# Varying a minibinder against an archaeal HicB-like protein

The target is an archaeal protein containing a HicB-like antitoxin domain.

Target sequence: MRLYAILWKEGNLFFIKEFFTGLTTQGKTMDKAVENMREAVRMYLERMPEVLEEIEEKDVVGVVNIEIDALFDEDPLESTDSP

The binding site combines target strands, which carry W8, E10, L13, F15, K17 and G22 through Q26, with the loop residue K28 and a helical face running from K32 to R47. The binder is a 94-residue miniprotein.

Starting binder sequence: DNKFDYTVDAVVADGVLVVEQGGERREFPVSSSDELVAHLKEVLAELGIEMPEALANFIKRETRFDRPGYELVNLFSYSKKEDELALVSYFRPQ

Predicted starting complex, target first:
Amino acid sequence: MRLYAILWKEGNLFFIKEFFTGLTTQGKTMDKAVENMREAVRMYLERMPEVLEEIEEKDVVGVVNIEIDALFDEDPLESTDSP
Amino acid sequence: DNKFDYTVDAVVADGVLVVEQGGERREFPVSSSDELVAHLKEVLAELGIEMPEALANFIKRETRFDRPGYELVNLFSYSKKEDELALVSYFRPQ
């Protein structure tokens, strides 16, 4: 099973958010944040095994970088559904 | 070495924080993210754990007391060897 996550830094911590579940965790390094995410998802699916079937129903065909020009000084339409 | 020394399960729903740690369950009324973080800091401090401000700020930002029908789950794990507090956070339907 393949998962997708977004990494970002706040202060001295690297935060990571998994796309399907919205699970968030962190680590002192990027590698540690990824390791913590793998463990978090494993524990999450043990508690809610029905989520595994929901994830497997998704036919993810790719991940893209989207750049938006600076046409919006303050973007009121910013999406919060997916990183 | 994959095991944590302490875990704290903190679930927020309907204005109530339920904390489970070491087989002990406690409930706290909460009406703001500041109150939530204050309670979580106290629980962690009882274990000798200081919450990093980046985690406190994250929890304050992500707490939604206006989402009826959902629970906010915050799972803390602490490793003495690493001296590291990890948070796993997500929303789930009630």

Every structure and binding outcome here is computed, and none is measured in a laboratory. Substitutions are always in the binder, and each variant is made from, and compared with, the best design so far.

## 1. F58->H/L75->N

In helix 2, F58 rests against target F15 and T24, while L75 in strand 4 grazes target R47. Is F58->H/L75->N deleterious to binding?

No, it is predicted to be neutral, and the starting design stays. H58 lies against target W8 and F15, and N75 makes no lasting contact. Histidine's flat ring may stand in for phenylalanine's.

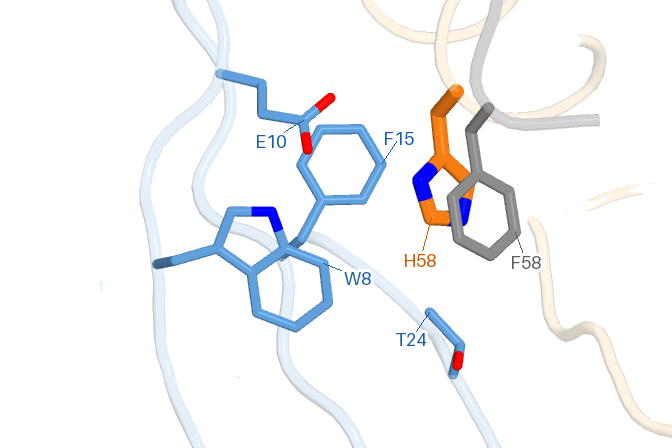
F58->H, with the old side chain gray, the new one orange, and target W8, E10, F15 and T24 blue. The close-ups each come from a single predicted structure, whose polar contacts are dashed; only those that persist from model to model count as bonds in the text.

## 2. F58->W

If F58->W, which enlarges the ring lying on target F15 and T24, were the only difference, would binding remain the same?

Yes, predicted binding is about the same, so F58 stays. W58 meets the same partners, although binder L55 loses contact with target Q26. The patch seems to accept a larger ring without rewarding it.

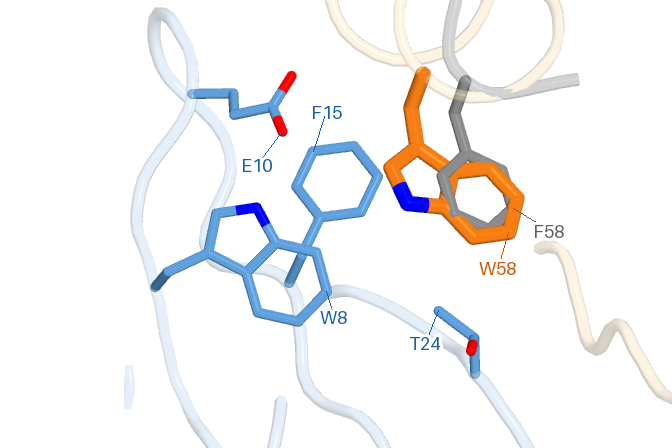
F58->W beside target W8, E10, F15 and T24.

## 3. E84->R/R92->V

In strand 5, E84 leans on target K32, and R92 brushes target M48. Would one anticipate weaker binding from E84->R/R92->V?

Yes, weaker binding is predicted, and the pair is dropped. The binder cannot be placed reliably on the target. Arginine may be repelled by the positive K32, but its effect cannot be separated from the valine's.

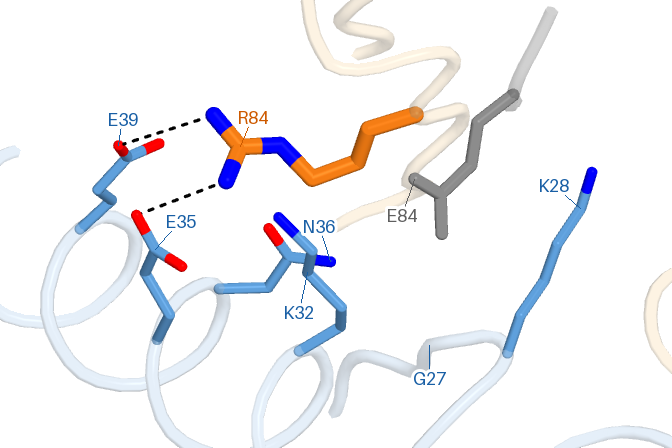
E84->R with target residues including K28, K32, E35 and N36.

## 4. L87->N/V88->D

Also in strand 5, L87 makes a backbone hydrogen bond with target T25, and V88 sits against target A40. Is L87->N/V88->D harmful or helpful to the complex?

Harmful, the prediction says, and neither is kept. No dependable bound arrangement emerges. Burying a charge against alanine would probably be costly, though losing the leucine could also matter.

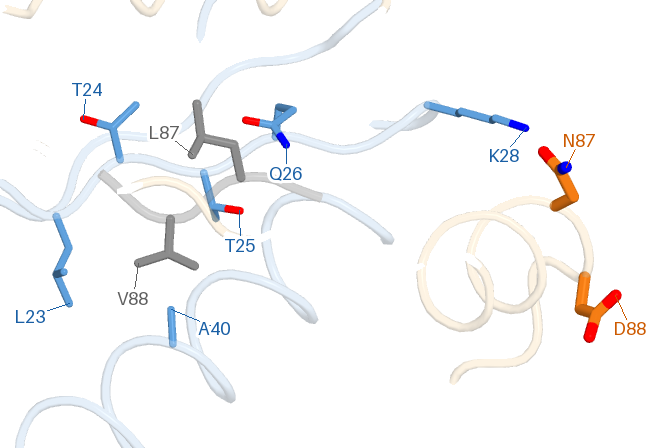
L87->N/V88->D laid onto the earlier design's pose, near target L23 through Q26, K28 and A40.

## 5. A54->I/E84->K

A54 in helix 2 touches target L13, and E84 lies against target K32. Is A54->I/E84->K deleterious to binding?

Yes, it is predicted to be deleterious and is set aside. The modelled complex is too uncertain to show new contacts. Isoleucine might crowd target L13, or lysine might repel target K32.

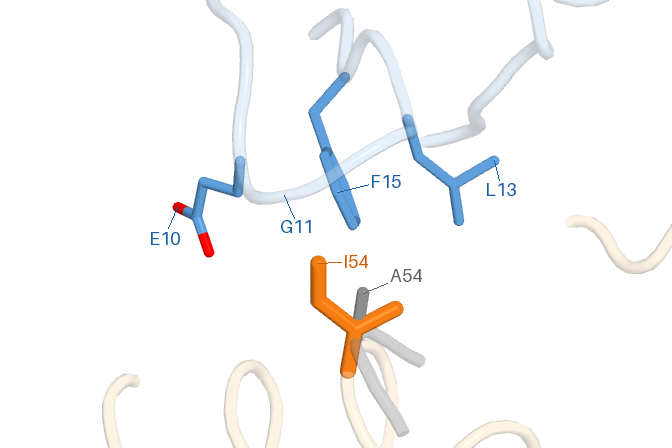
A54->I near target E10, G11, L13 and F15.

## 6. L55->R/L75->E

L55 in helix 2 nestles against target F15 and Q26, while L75 only just reaches target R47. If L55->R/L75->E were the only difference, would binding remain the same?

No, it is predicted to decrease, so both leucines stay. The binder's position on the target becomes uncertain. Trading two nonpolar side chains for charged ones may disturb the interface or the binder's own fold.

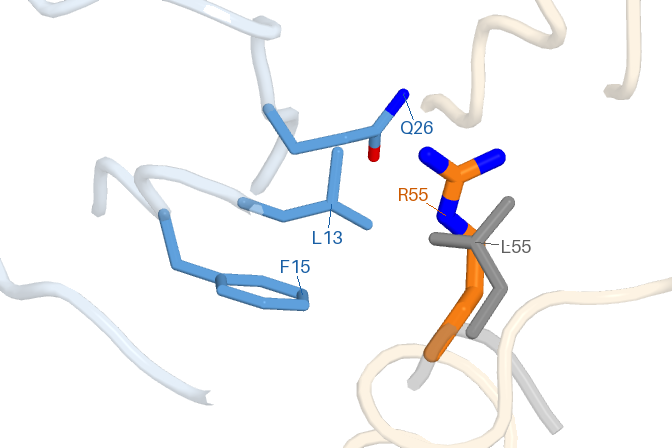
L55->R beside target L13, F15 and Q26.

## 7. D83->N

D83 in strand 5 has a backbone hydrogen bond with target K28. Would one expect the D83->N variant to bind less well?

No, comparable binding is predicted, and D83 stays. N83 has no persistent contact, and binder A54 leaves target L13. Meanwhile binder E62 forms a salt bridge with target K17, binder L75 meets target M43, and binder L87 gains a backbone hydrogen bond with target Q26. The gains and losses may cancel.

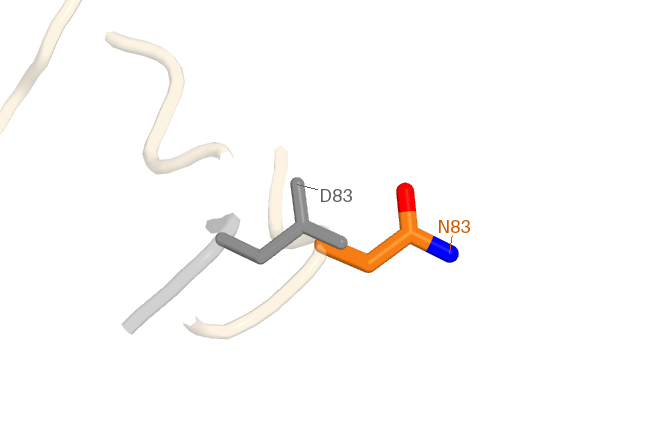
D83->N, with no target residue close enough to draw.

## 8. F4->Y/D66->L

F4 and D66 lie in loops, and neither keeps contact with the target. Is F4->Y/D66->L harmful or helpful to the complex?

Helpful in the prediction, and this becomes the best design so far. Neither new residue holds a target contact. Elsewhere, binder E62 gains a salt bridge with target K17, and binder A54 parts from target L13. These contacts do not explain the gain, and neither substitution can be credited alone.

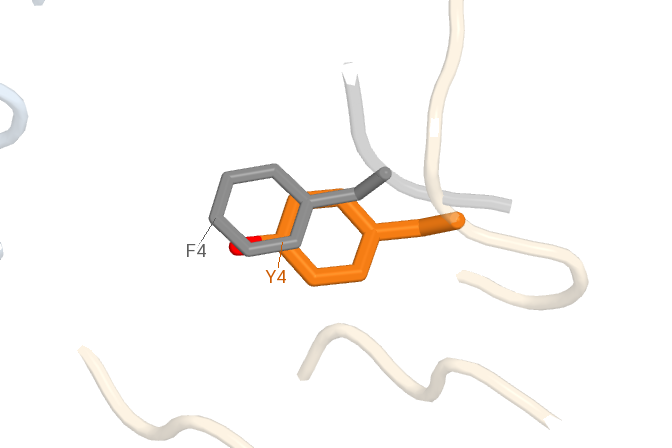
F4->Y, with no target residue near enough to show.

## 9. F65->K

F65 in helix 2 has no regular partner on the target. Is F65->K deleterious to binding?

No, it is predicted to be advantageous, and K65 is carried forward with Y4 and L66. The contacts do not account for this: K65 sits near the like charge of target K17, the salt bridge from binder E62 disappears, and binder L55 loses touch with target L13. Lysine might simply suit this part of the binder better.

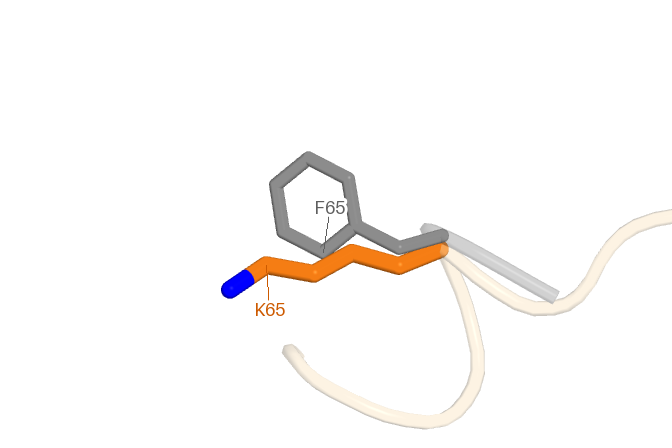
F65->K, with no target residue within drawing range.

## 10. Y90->M

Y90 in strand 5 lies against target L23 and Y44. If Y90->M were the only difference, would binding remain the same?

No, computed binding decreases, so tyrosine stays. M90 reaches the same partners, which suggests that a broad, rigid ring fits this hydrophobic surface better than a flexible chain.

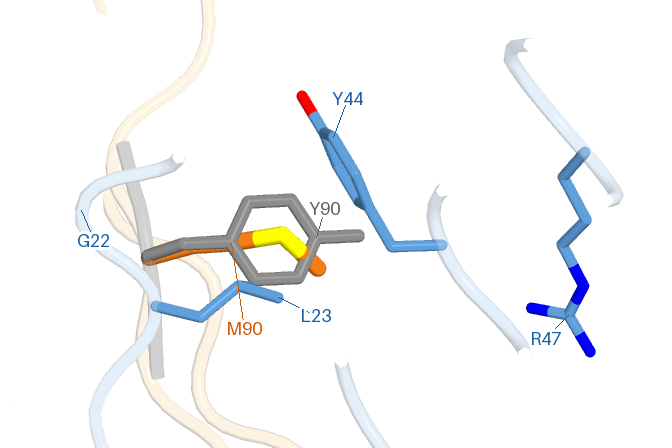
Y90->M among target G22, L23, Y44 and R47.

## 11. E82->D

The loop residue E82 makes glancing contact with target K28 and K32. Would one anticipate the E82->D variant to bind less well?

No, similar binding is expected, and E82 is retained. The shorter D82 brushes only target K28. The negative charge is preserved, and the lost contact was probably too faint to matter.

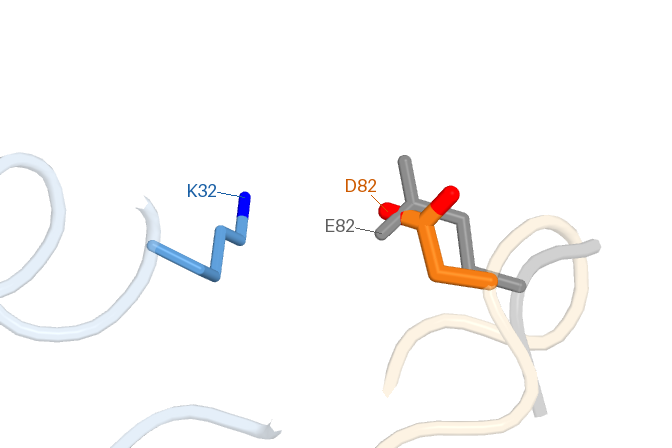
E82->D near target K32.

## 12. S89->L

S89 in strand 5 pairs with target T24 through a hydrogen bond between their backbones. Is S89->L harmful or helpful to the complex?

Neither, as the predicted effect is roughly neutral, and serine stays. L89 keeps the bond, presumably because it does not depend on serine's side chain.

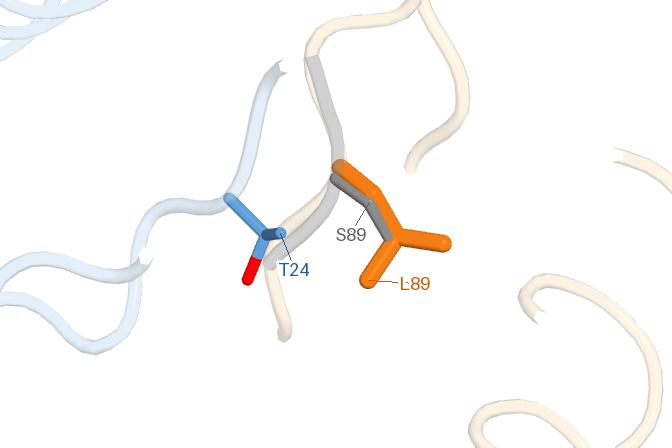
S89->L beside target T24.

## 13. L55->Y/S89->Y

L55 contacts target F15 and Q26, and S89 has its backbone bond with target T24. Is L55->Y/S89->Y deleterious to binding?

Yes, predicted binding is far weaker, and the pair is discarded. Y55 touches target L13, F15 and Q26, hydrogen bonding to the last, and Y89 keeps the backbone pairing. Binder L87 gains a backbone bond with target Q26, while binder A54 loses contact with target F15. The contacts do not explain so large a drop, though either bulky ring might strain the fit.

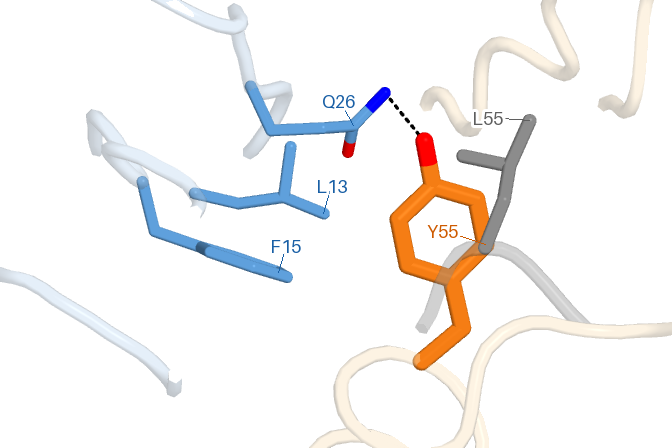
L55->Y with target L13, F15 and Q26.

## 14. V18->I/S89->N

V18 in strand 2 has no stable target contact, whereas S89 pairs with target T24. If V18->I/S89->N were the only difference, would binding remain the same?

Yes, modelled binding is much the same, and neither is adopted. I18 still lacks a steady partner, and N89 preserves the backbone bond, which again seems indifferent to the side chain. Binder E84 gains contact with target K32, and binder L87 a backbone bond with target Q26, without evident benefit.

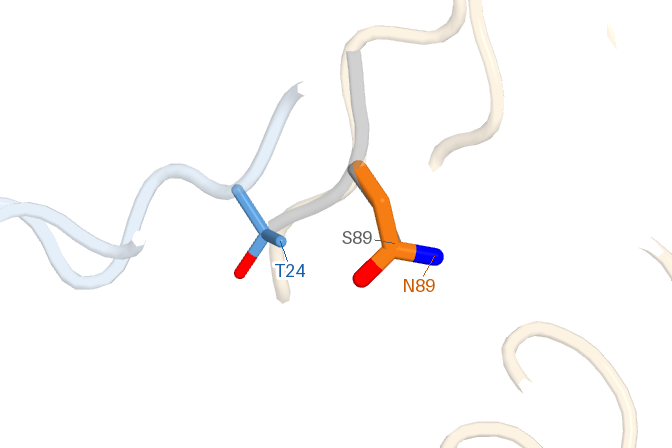
S89->N next to target T24.

## 15. L55->H

Would one expect L55->H, which replaces the leucine lying on target F15 and Q26, to weaken binding?

No, comparable binding is predicted, and leucine stays. H55 touches target Q26 but no longer F15, and binder L87 adds a backbone bond with Q26. This position apparently tolerates a moderately sized polar ring.

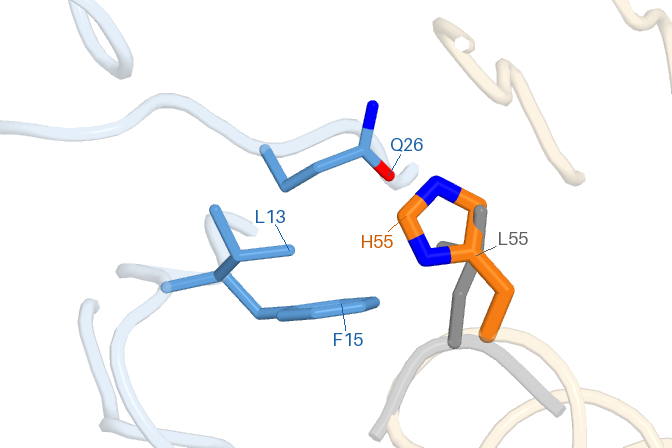
L55->H near target L13, F15 and Q26.

## 16. R61->Q

R61 in helix 2 forms a salt bridge with target E10. Is R61->Q harmful or helpful to the complex?

It is predicted to be harmful, so arginine stays. The uncharged Q61 only skims target E10. Losing the charge pair is the likely cost, and a backbone bond gained between binder L87 and target Q26 does not appear to repay it.

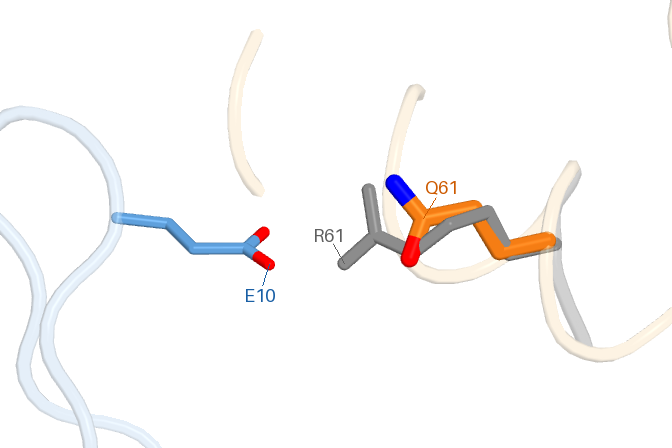
R61->Q beside target E10.

## 17. V88->P/S89->L

V88 rests on target A40, next to the backbone bond between binder S89 and target T24. Is V88->P/S89->L deleterious to binding?

Yes, severely so in the prediction, and it is dropped. P88 still meets target A40, L89 keeps its bond, and binder E84 gains a hydrogen bond to target N36. Since S89->L alone is neutral, proline is the likely cause. It lacks a backbone amide hydrogen and may distort the strand in ways the contacts do not reveal.

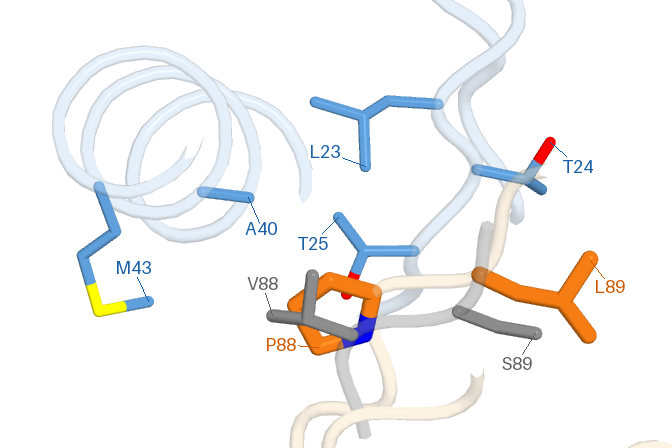
V88->P/S89->L with target L23, T24, T25, A40 and M43.

## 18. A86->V

A86 in strand 5 lightly touches target Q26. If A86->V were the only difference, would binding remain the same?

No, it is predicted to increase, and valine is kept. V86 settles against N36 on the target helix, and binder L87 gains a backbone bond with target Q26. That bond also appears in variants that bring no improvement, so the likelier explanation is that valine fills more space and favors a strand conformation.

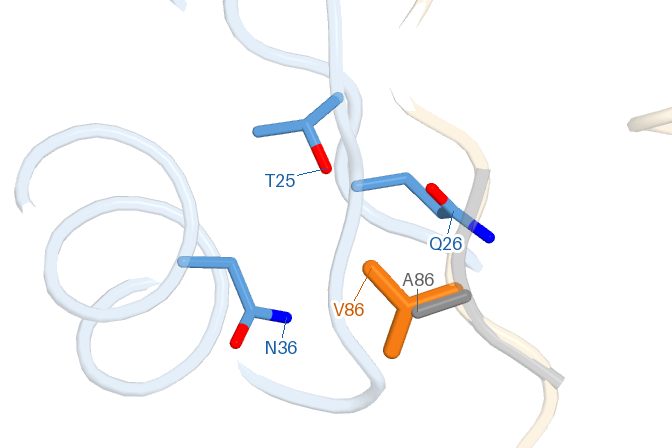
A86->V among target T25, Q26 and N36.

## What this target wants from a binder

The best design overall carries F4->Y/F65->K/D66->L/A86->V. It is predicted to bind far better than the start, and its interface is modelled with confidence.

Final binder sequence: DNKYDYTVDAVVADGVLVVEQGGERREFPVSSSDELVAHLKEVLAELGIEMPEALANFIKRETRKLRPGYELVNLFSYSKKEDELVLVSYFRPQ

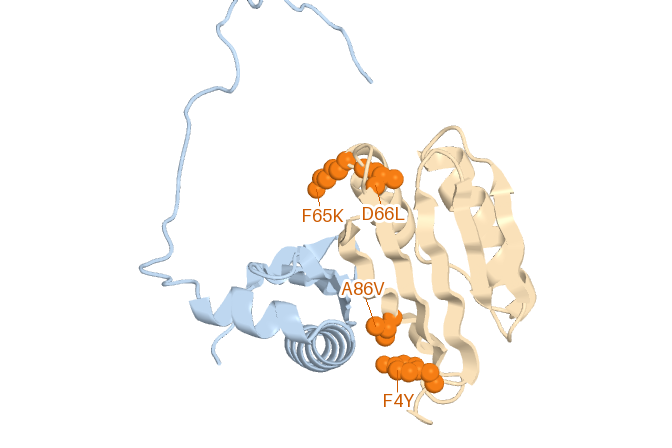
The final complex, with the target pale blue, the binder pale orange, and side chains that differ from the start as orange spheres.

The predictions favor a binder strand that makes backbone hydrogen bonds from positions 85, 87 and 89 to target T24 through Q26. Between these, they favor compact nonpolar valines at 86 and 88, against target N36 and A40, followed by aromatic Y90 against target L23 and Y44. Binder position 89 accepts serine, leucine or asparagine.

On helix 2, they favor a positive charge at 61 opposite target E10. Each ring tried at 58 serves against target F15, and either leucine or histidine serves at 55. Binder K65 and the pair Y4 and L66 are also favored, for reasons the contacts leave open.

The predictions argue against proline at 88, methionine at 90, glutamine at 61, and tyrosines at 55 and 89 together. More tentatively, because each comes with a second substitution, they also disfavor a positive charge at 84 near target K32, aspartate at 88 and arginine at 55.